Side-chain edits in a minibinder against elongation factor P

The target was elongation factor P from Alphaproteobacteria, in a sequence that may represent a single domain. The site comprised a face of strands and adjoining loops, including a stretch near the N-terminus. All structures were computed, and each change in binding is a model's estimate of the interface rather than a measurement.

Target sequence: MPQAGRLDTLPIGTYQCTLPGDASGPAWHRVPDADFTILNASSYEAKGSSGVYLLRGDLVTFTRGPLKGTTLERTGRIMLRERADDGTLGEMRCVRAGQAD

Starting binder, 94 residues: DDELSDEEFKEIVRQFIKIAEKILDNPSLSISTVKRLVAKNLTYKRAEKFFLSFYKAVTTDDKTGKKASKKEIREEIKEFIKILKEILKELEKE

Predicted complex (target, then binder):
């Protein structure tokens, strides 16, 4: 069912974001300012405010709200990776909490 | 047919751009008016549902019910058109 480059929606739920830790500390560090909750087909909430997102293929673009201007890439069924402006994937990952599917 | 060909999808994207441009000309169009535009201009039912859901999100804060300003609607519609044009450009490169 995947259709590269096509418009789609993310599963409803809260996505929690982390960065990898360094060798001297915890394996992962939470990035709560990057967390978000998908509310319905085109809306999300972050930091207590609502916004609008679009999913194109595996590319998530936040077009309004607190995360406006950032992009993530879906790399698994419930996992997203930070995506830099040049298209490279960063180290931050966001995973939907709770239920899969 | 559960899956659209690339050509069918390109046509839907062109239809989305046409409707979005009409909204950009009058960003306070009601949901019912946009529903009629979508029904008139889109040939695929799932595409209608997606567009209407997007437009509802653009015009109304999902948590508070507060309506977006004309400026906010214009900004979102312009960004949507930009993304749609990028989609067409990528599909035609391949």
């Amino acid at each position: 069912m995947p259709q590269a480059g096509r418009l789609d929606t993310l599963p409803i739920g809260t996505y929690q974001c982390t960065l990898p830790g360094d060798a001297s500390g915890p394996a992962w560090h939470r990035v709560p300012d990057a967390d978000f909750t998908i509310l319905n087909a085109s809306s999300y909430e972050a930091k207590g405010s609502s916004g609008v997102y679009l999913l194109r293929g595996d590319l998530v673009t936040f077009t309004r709200g607190p995360l406006k201007g950032t992009t993530l890439e879906r790399t698994g069924r419930i996992m997203l990776r930070e995506r830099a402006d040049d298209g490279t994937l960063g180290e931050m990952r966001c995973v939907r909490a709770g239920q899969a599917d | 047919d559960d899956e659209l060909s690339d050509e069918e999808f390109k046509e839907i994207v062109r239809q989305f751009i046409k409707i979005a441009e009409k909204i950009l000309d009058n960003p306070s169009l009601s949901i019912s008016t946009v529903k009629r535009l979508v029904a008139k201009n889109l040939t695929y039912k799932r595409a209608e549902k997606f567009f209407l859901s997007f437009y509802k999100a653009v015009t109304t804060d999902d948590k508070t019910g507060k309506k977006a300003s004309k400026k906010e609607i214009r900004e979102e519609i312009k960004e949507f058109i930009k993304i749609l044009k990028e989609i067409l450009k990528e599909l035609e490169k391949e």

The binder met the target's N-terminal stretch mainly through its own first loop and helix 1, and the strands through helices 3 and 4 and the loop between them. Each variant was made from, and compared with, the running best.

Phe54Tyr, in binder helix 3, was predicted to stabilize the complex and became the running best. Phenylalanine had packed against target Ser42, Val52 and Leu54. Tyrosine kept the hydrophobic pair, and binder Glu76 now also reached Val52. The added hydroxyl made no evident hydrogen bond, so the gain may reflect adjusted packing.

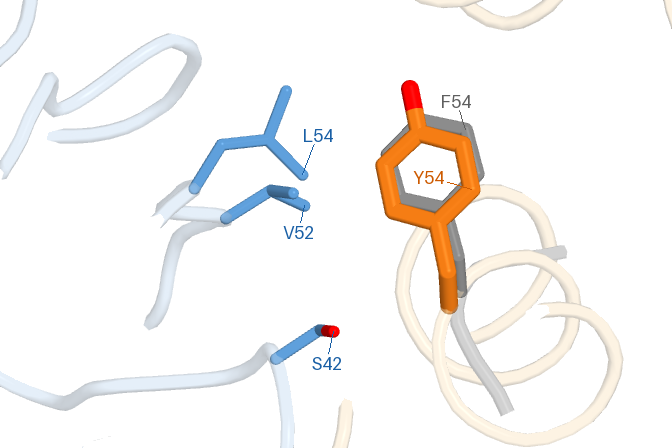
Phe54Tyr beside target Ser42, Val52 and Leu54, with the old side chain gray, the new one orange and target residues blue. Each close-up shows one of several predicted models, with close polar atoms joined by dashes; only those that persist from model to model count as bonds in the text.

Glu76Arg, in helix 4, was predicted to destabilize the complex greatly and was discarded. Glutamate had rested on target Val52 and hydrogen-bonded to Thr63, whereas the variant could not be placed reliably. Reversing the charge probably removed a hydrogen-bond acceptor and brought repulsion from nearby target Arg64.

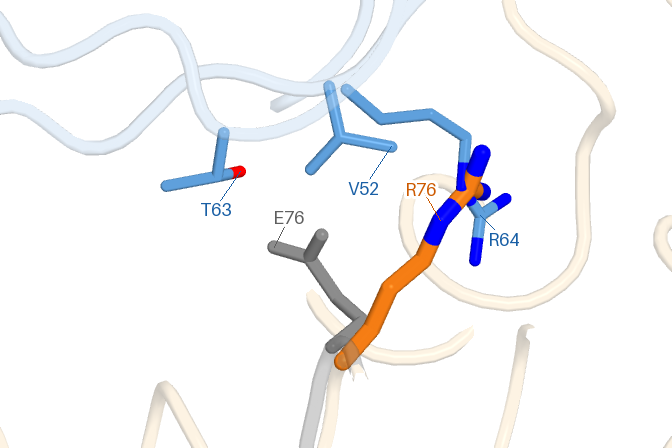
Glu76Arg, overlaid on the earlier pose, with target Val52, Thr63 and Arg64.

Ser53Pro/Leu84Thr was predicted to stabilize the complex, and both edits were carried forward. In helix 3, serine had only grazed target Ala41, while the proline ring packed against it. Position 84, in helix 4, stayed marginal to target Leu7, and binder Ile83 gained contact with target Leu54. Closer nonpolar packing was a plausible cause, although neither edit was tested alone.

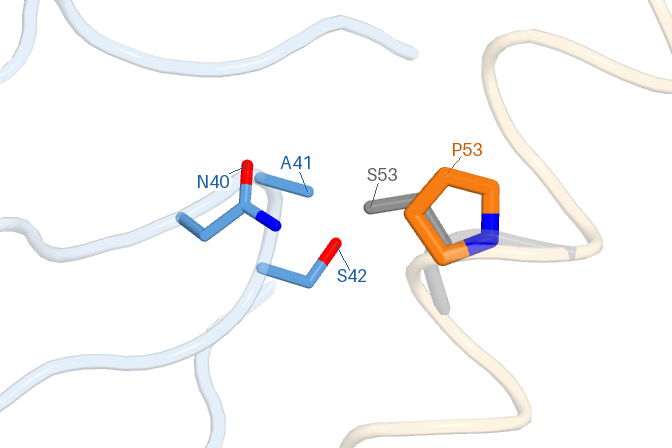
Ser53Pro with target Asn40, Ala41 and Ser42.

For Asp62Trp/Glu90Leu, the prediction was a much less stable complex, and the pair was dropped. Loop residue Asp62 had lain against target Leu39 and Ser43, but tryptophan retained only Ser43. In helix 4, Glu90 had brushed target Gly5 and Arg56, and leucine brushed only the arginine. Either loop crowding or the loss of negative charge could have been responsible.

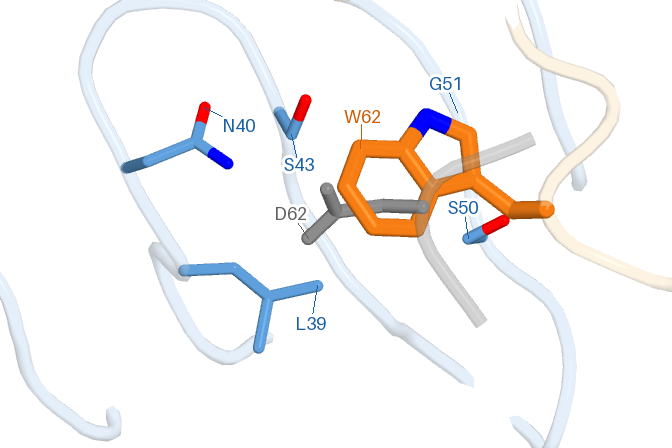
Asp62Trp with target Leu39, Asn40, Ser43 and Ser50.

Ile83Asp, in helix 4, was predicted to destabilize the complex severely and was rejected. Isoleucine had packed on target Leu54 and Arg56; with aspartate, no dependable pose emerged. Although an acid might seem suited to an arginine neighbor, burying a short charged group against leucine probably cost more than it offered.

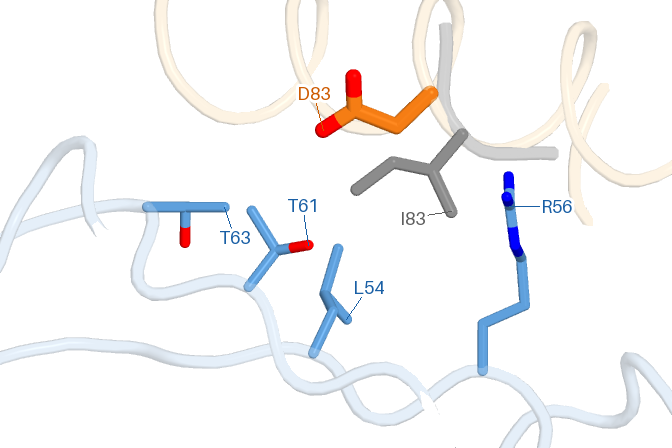
Ile83Asp, overlaid on the earlier pose, with target Leu54, Arg56 and Thr63.

Leu4Gln/Val58Gly brought a large predicted destabilization and was not kept. Leu4, in the first loop, and Val58, in helix 3, had made backbone hydrogen bonds to target Arg6 and Arg64, respectively. The variant's placement was uncertain. Such bonds need no particular side chain, so an indirect effect, such as glycine loosening the helix, seemed plausible.

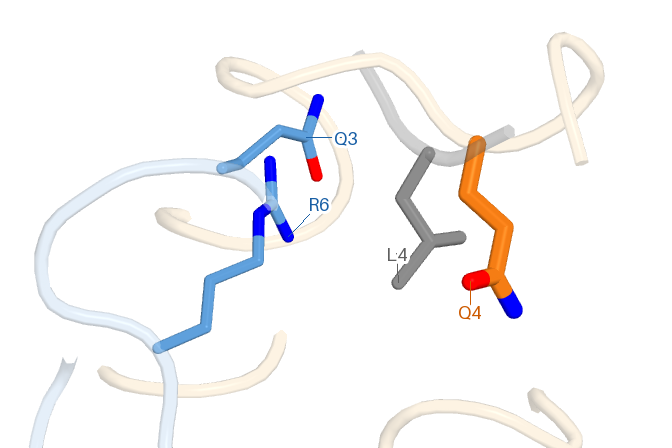
Leu4Gln, overlaid on the earlier pose, with target Gln3 and Arg6.

Leu4Gly/Phe50Leu was predicted to destabilize the complex markedly, leaving the running best unchanged. Glycine lost the backbone bond to target Arg6 and found no lasting contact. In helix 3, Phe50 had covered target Leu7, Asp8 and Thr9, but leucine missed Thr9. Binder Glu76 gained packing on target Thr63, apparently too little to offset a looser loop or the missing ring.

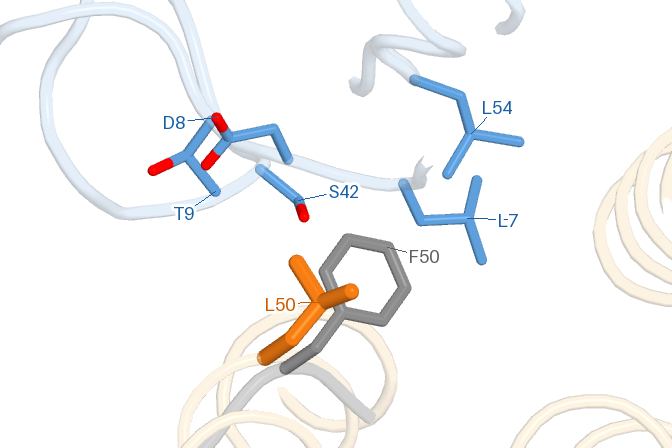
Phe50Leu with target Leu7, Asp8 and Thr9.

Ser5Thr/Glu86Asp left predicted stability essentially unchanged and was not adopted. Either residue at loop position 5 only skimmed target Arg6. In helix 4, the shorter aspartate gave up the salt bridge that Glu86 had made with target Arg56, suggesting that this bridge contributed little.

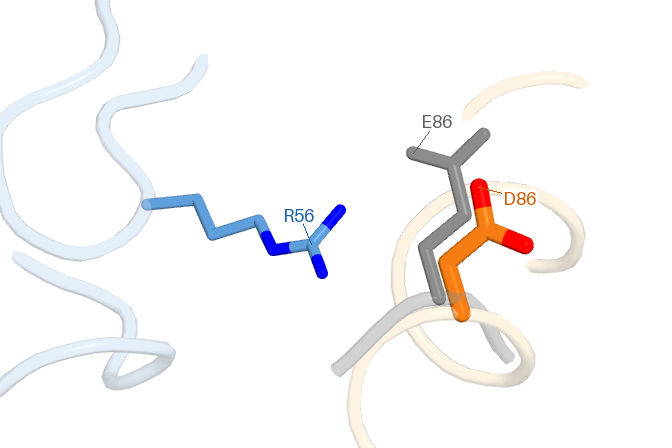
Glu86Asp with target Arg56.

With Asp6Gln/Asp61Tyr, the complex was predicted to be far less stable, and the edits were discarded. Asp6, in helix 1, had formed a salt bridge with target Arg6, and loop residue Asp61 a hydrogen bond with target Ser50. No convincing pose remained. Glutamine lacks the charge and tyrosine is much bulkier than aspartate, but their effects could not be separated.

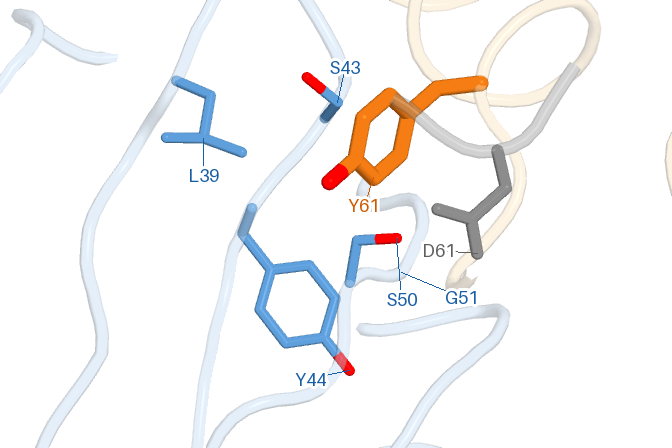
Asp61Tyr, overlaid on the earlier pose, with target Leu39, Ser43 and Ser50.

Leu4Ile was predicted neither to stabilize nor to destabilize the complex appreciably, so leucine stayed. The backbone hydrogen bond to target Arg6 gave way to packing against the same residue. A similar hydrophobic side chain thus appeared acceptable in this loop.

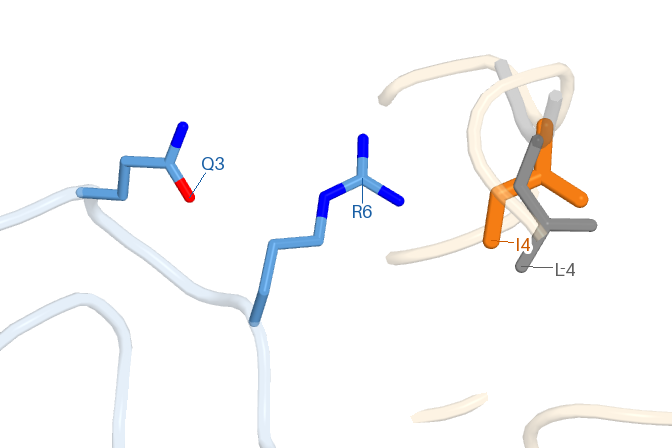
Leu4Ile with target Gln3 and Arg6.

Phe16Val/Glu75Lys was predicted to destabilize the complex substantially and was set aside. Phe16, in helix 1, had packed on target Leu7, while Glu75, in helix 4, lay at the edge of target Lys68. The variant had no reliable pose. Valine may have been too short to reach the leucine, and the new lysine may have repelled the target's.

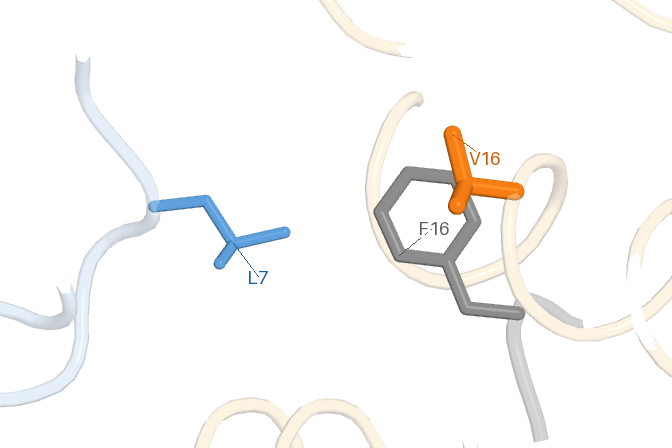
Phe16Val with target Leu7.

Phe16Ile/Ala57Pro also gave a large predicted destabilization and was rejected. The edits removed the ring that met target Leu7 and put proline into helix 3, where alanine had lightly touched target Ser42, Ser43, Val52 and Arg64. The binder's position became uncertain. Lost aromatic packing would fit both substitutions of Phe16, but a proline-distorted helix could equally explain this result.

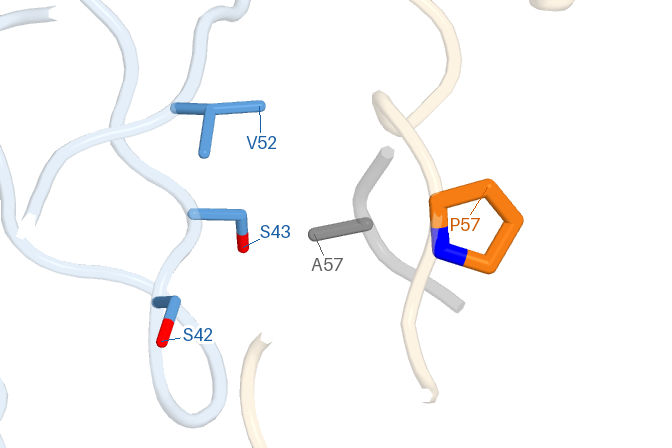
Ala57Pro, overlaid on the earlier pose, with target Ser42, Ser43 and Val52.

Ile73Trp, in helix 4, was predicted to destabilize the complex strongly and was dropped. Isoleucine had made only glancing contact with target Arg64, yet the variant could not be placed with confidence. That contact explained little; the large indole may instead have disturbed the binder's own packing.

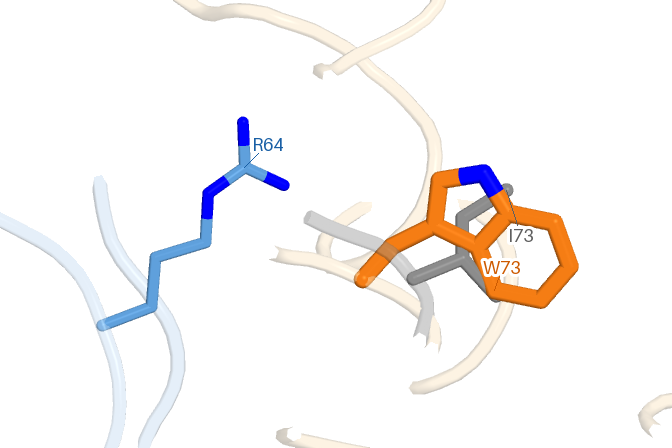
Ile73Trp with target Arg64.

For Val58Trp/Leu91Val, the model predicted a far less stable complex, and neither edit was retained. Val58 had supplied the backbone bond to target Arg64, whereas Leu91, in helix 4, scarcely reached target Ala4. No trustworthy pose resulted. Together with the glycine variant, this suggested that position 58 suits a medium-sized residue, although both tests included a second edit.

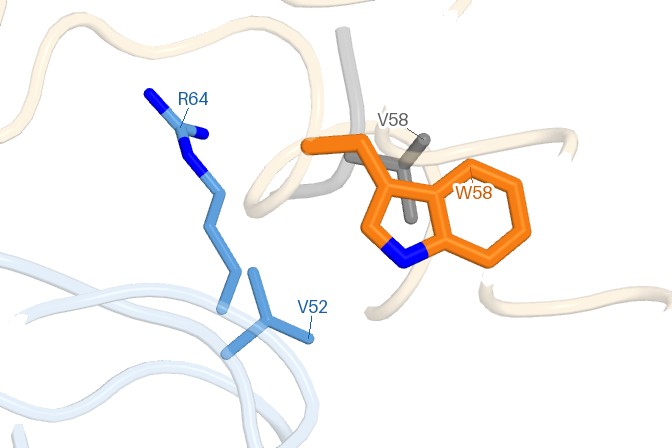
Val58Trp with target Val52 and Arg64.

Asp1Ser/Phe9Tyr was predicted to stabilize the complex and became the running best. The binder's first residue had no persistent target contact in either form. In helix 1, Phe9 had packed on target Gly5 and Arg6; tyrosine kept Arg6 and added a hydrogen bond to the backbone of Leu7. Binder Glu90 also gained packing on target Ala4. The new hydroxyl offered a plausible explanation, though its effect was not isolated.

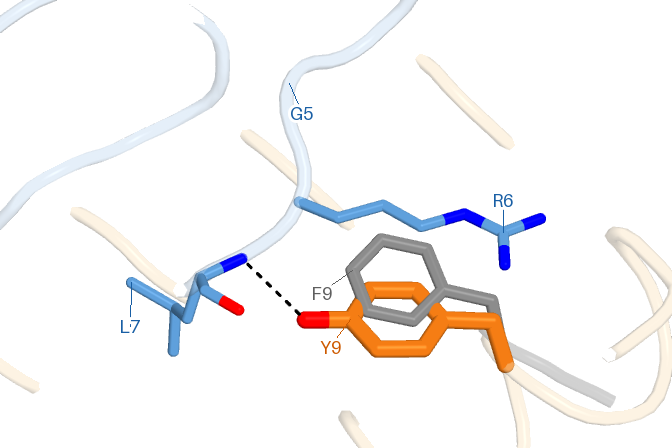
Phe9Tyr with target Gly5, Arg6 and Leu7.

Ala57Gln, in helix 3, made no appreciable difference to predicted stability and was not carried forward. Alanine had by then packed on target Ser42 and Ser43. Glutamine packed on Ser43 and hydrogen-bonded to it, while binder Ile83 gained contact with target Arg56 and binder Asp62 lost target Leu39. These gains and losses may have cancelled.

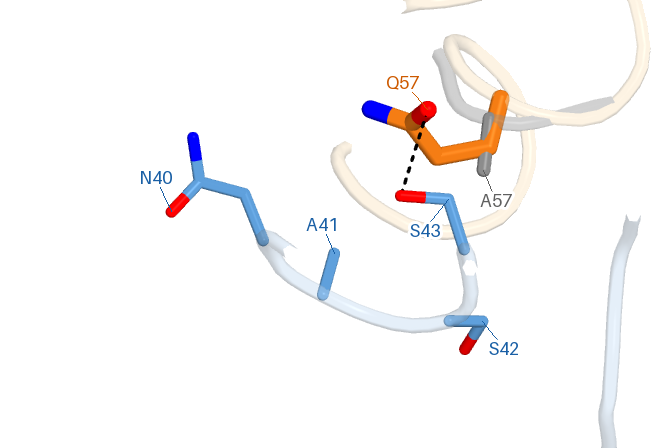
Ala57Gln with target Asn40, Ala41, Ser42 and Ser43.

The best design overall combined Asp1Ser/Phe9Tyr/Ser53Pro/Phe54Tyr/Leu84Thr. It was predicted to form a far more stable complex than the starting binder, with a confidently modelled interface.

Final binder: SDELSDEEYKEIVRQFIKIAEKILDNPSLSISTVKRLVAKNLTYKRAEKFFLPYYKAVTTDDKTGKKASKKEIREEIKEFIKITKEILKELEKE

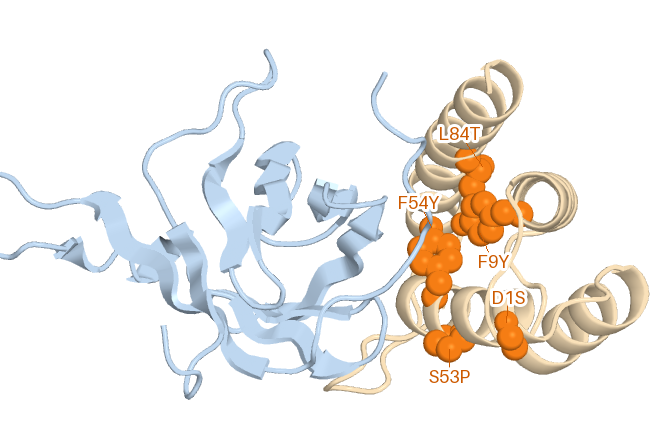
The whole final complex, with the target pale blue, the binder pale orange and side chains that differ from the start as orange spheres.

Taken together, the predictions favored nonpolar cover over target Leu7, Val52 and Leu54, supplied by binder Phe16, Phe50, Tyr54, Phe80, Ile83 and Ile87. Tyrosine was preferred to phenylalanine at binder position 54, and the favored paired edits placed tyrosine at 9, bonded to the target backbone, and proline at 53, against target Ala41. Around this core, the favored designs kept acidic binder residues: Asp6 at target Arg6, Asp61 at Ser50 and Glu76 at Thr63. Backbone bonds from binder Leu4 and Val58 held target Arg6 and Arg64, while binder positions 4, 5, 57 and 86 tolerated some substitutions.

The clearest things for a binder to avoid, according to the predictions, were a positive charge at position 76, an acid at 83 and a bulky ring at 73. Paired edits argued more tentatively against removing the rings at 16 and 50, losing the acids at 6, 61 and 62, or placing glycine at 4, proline at 57, or glycine or tryptophan at 58.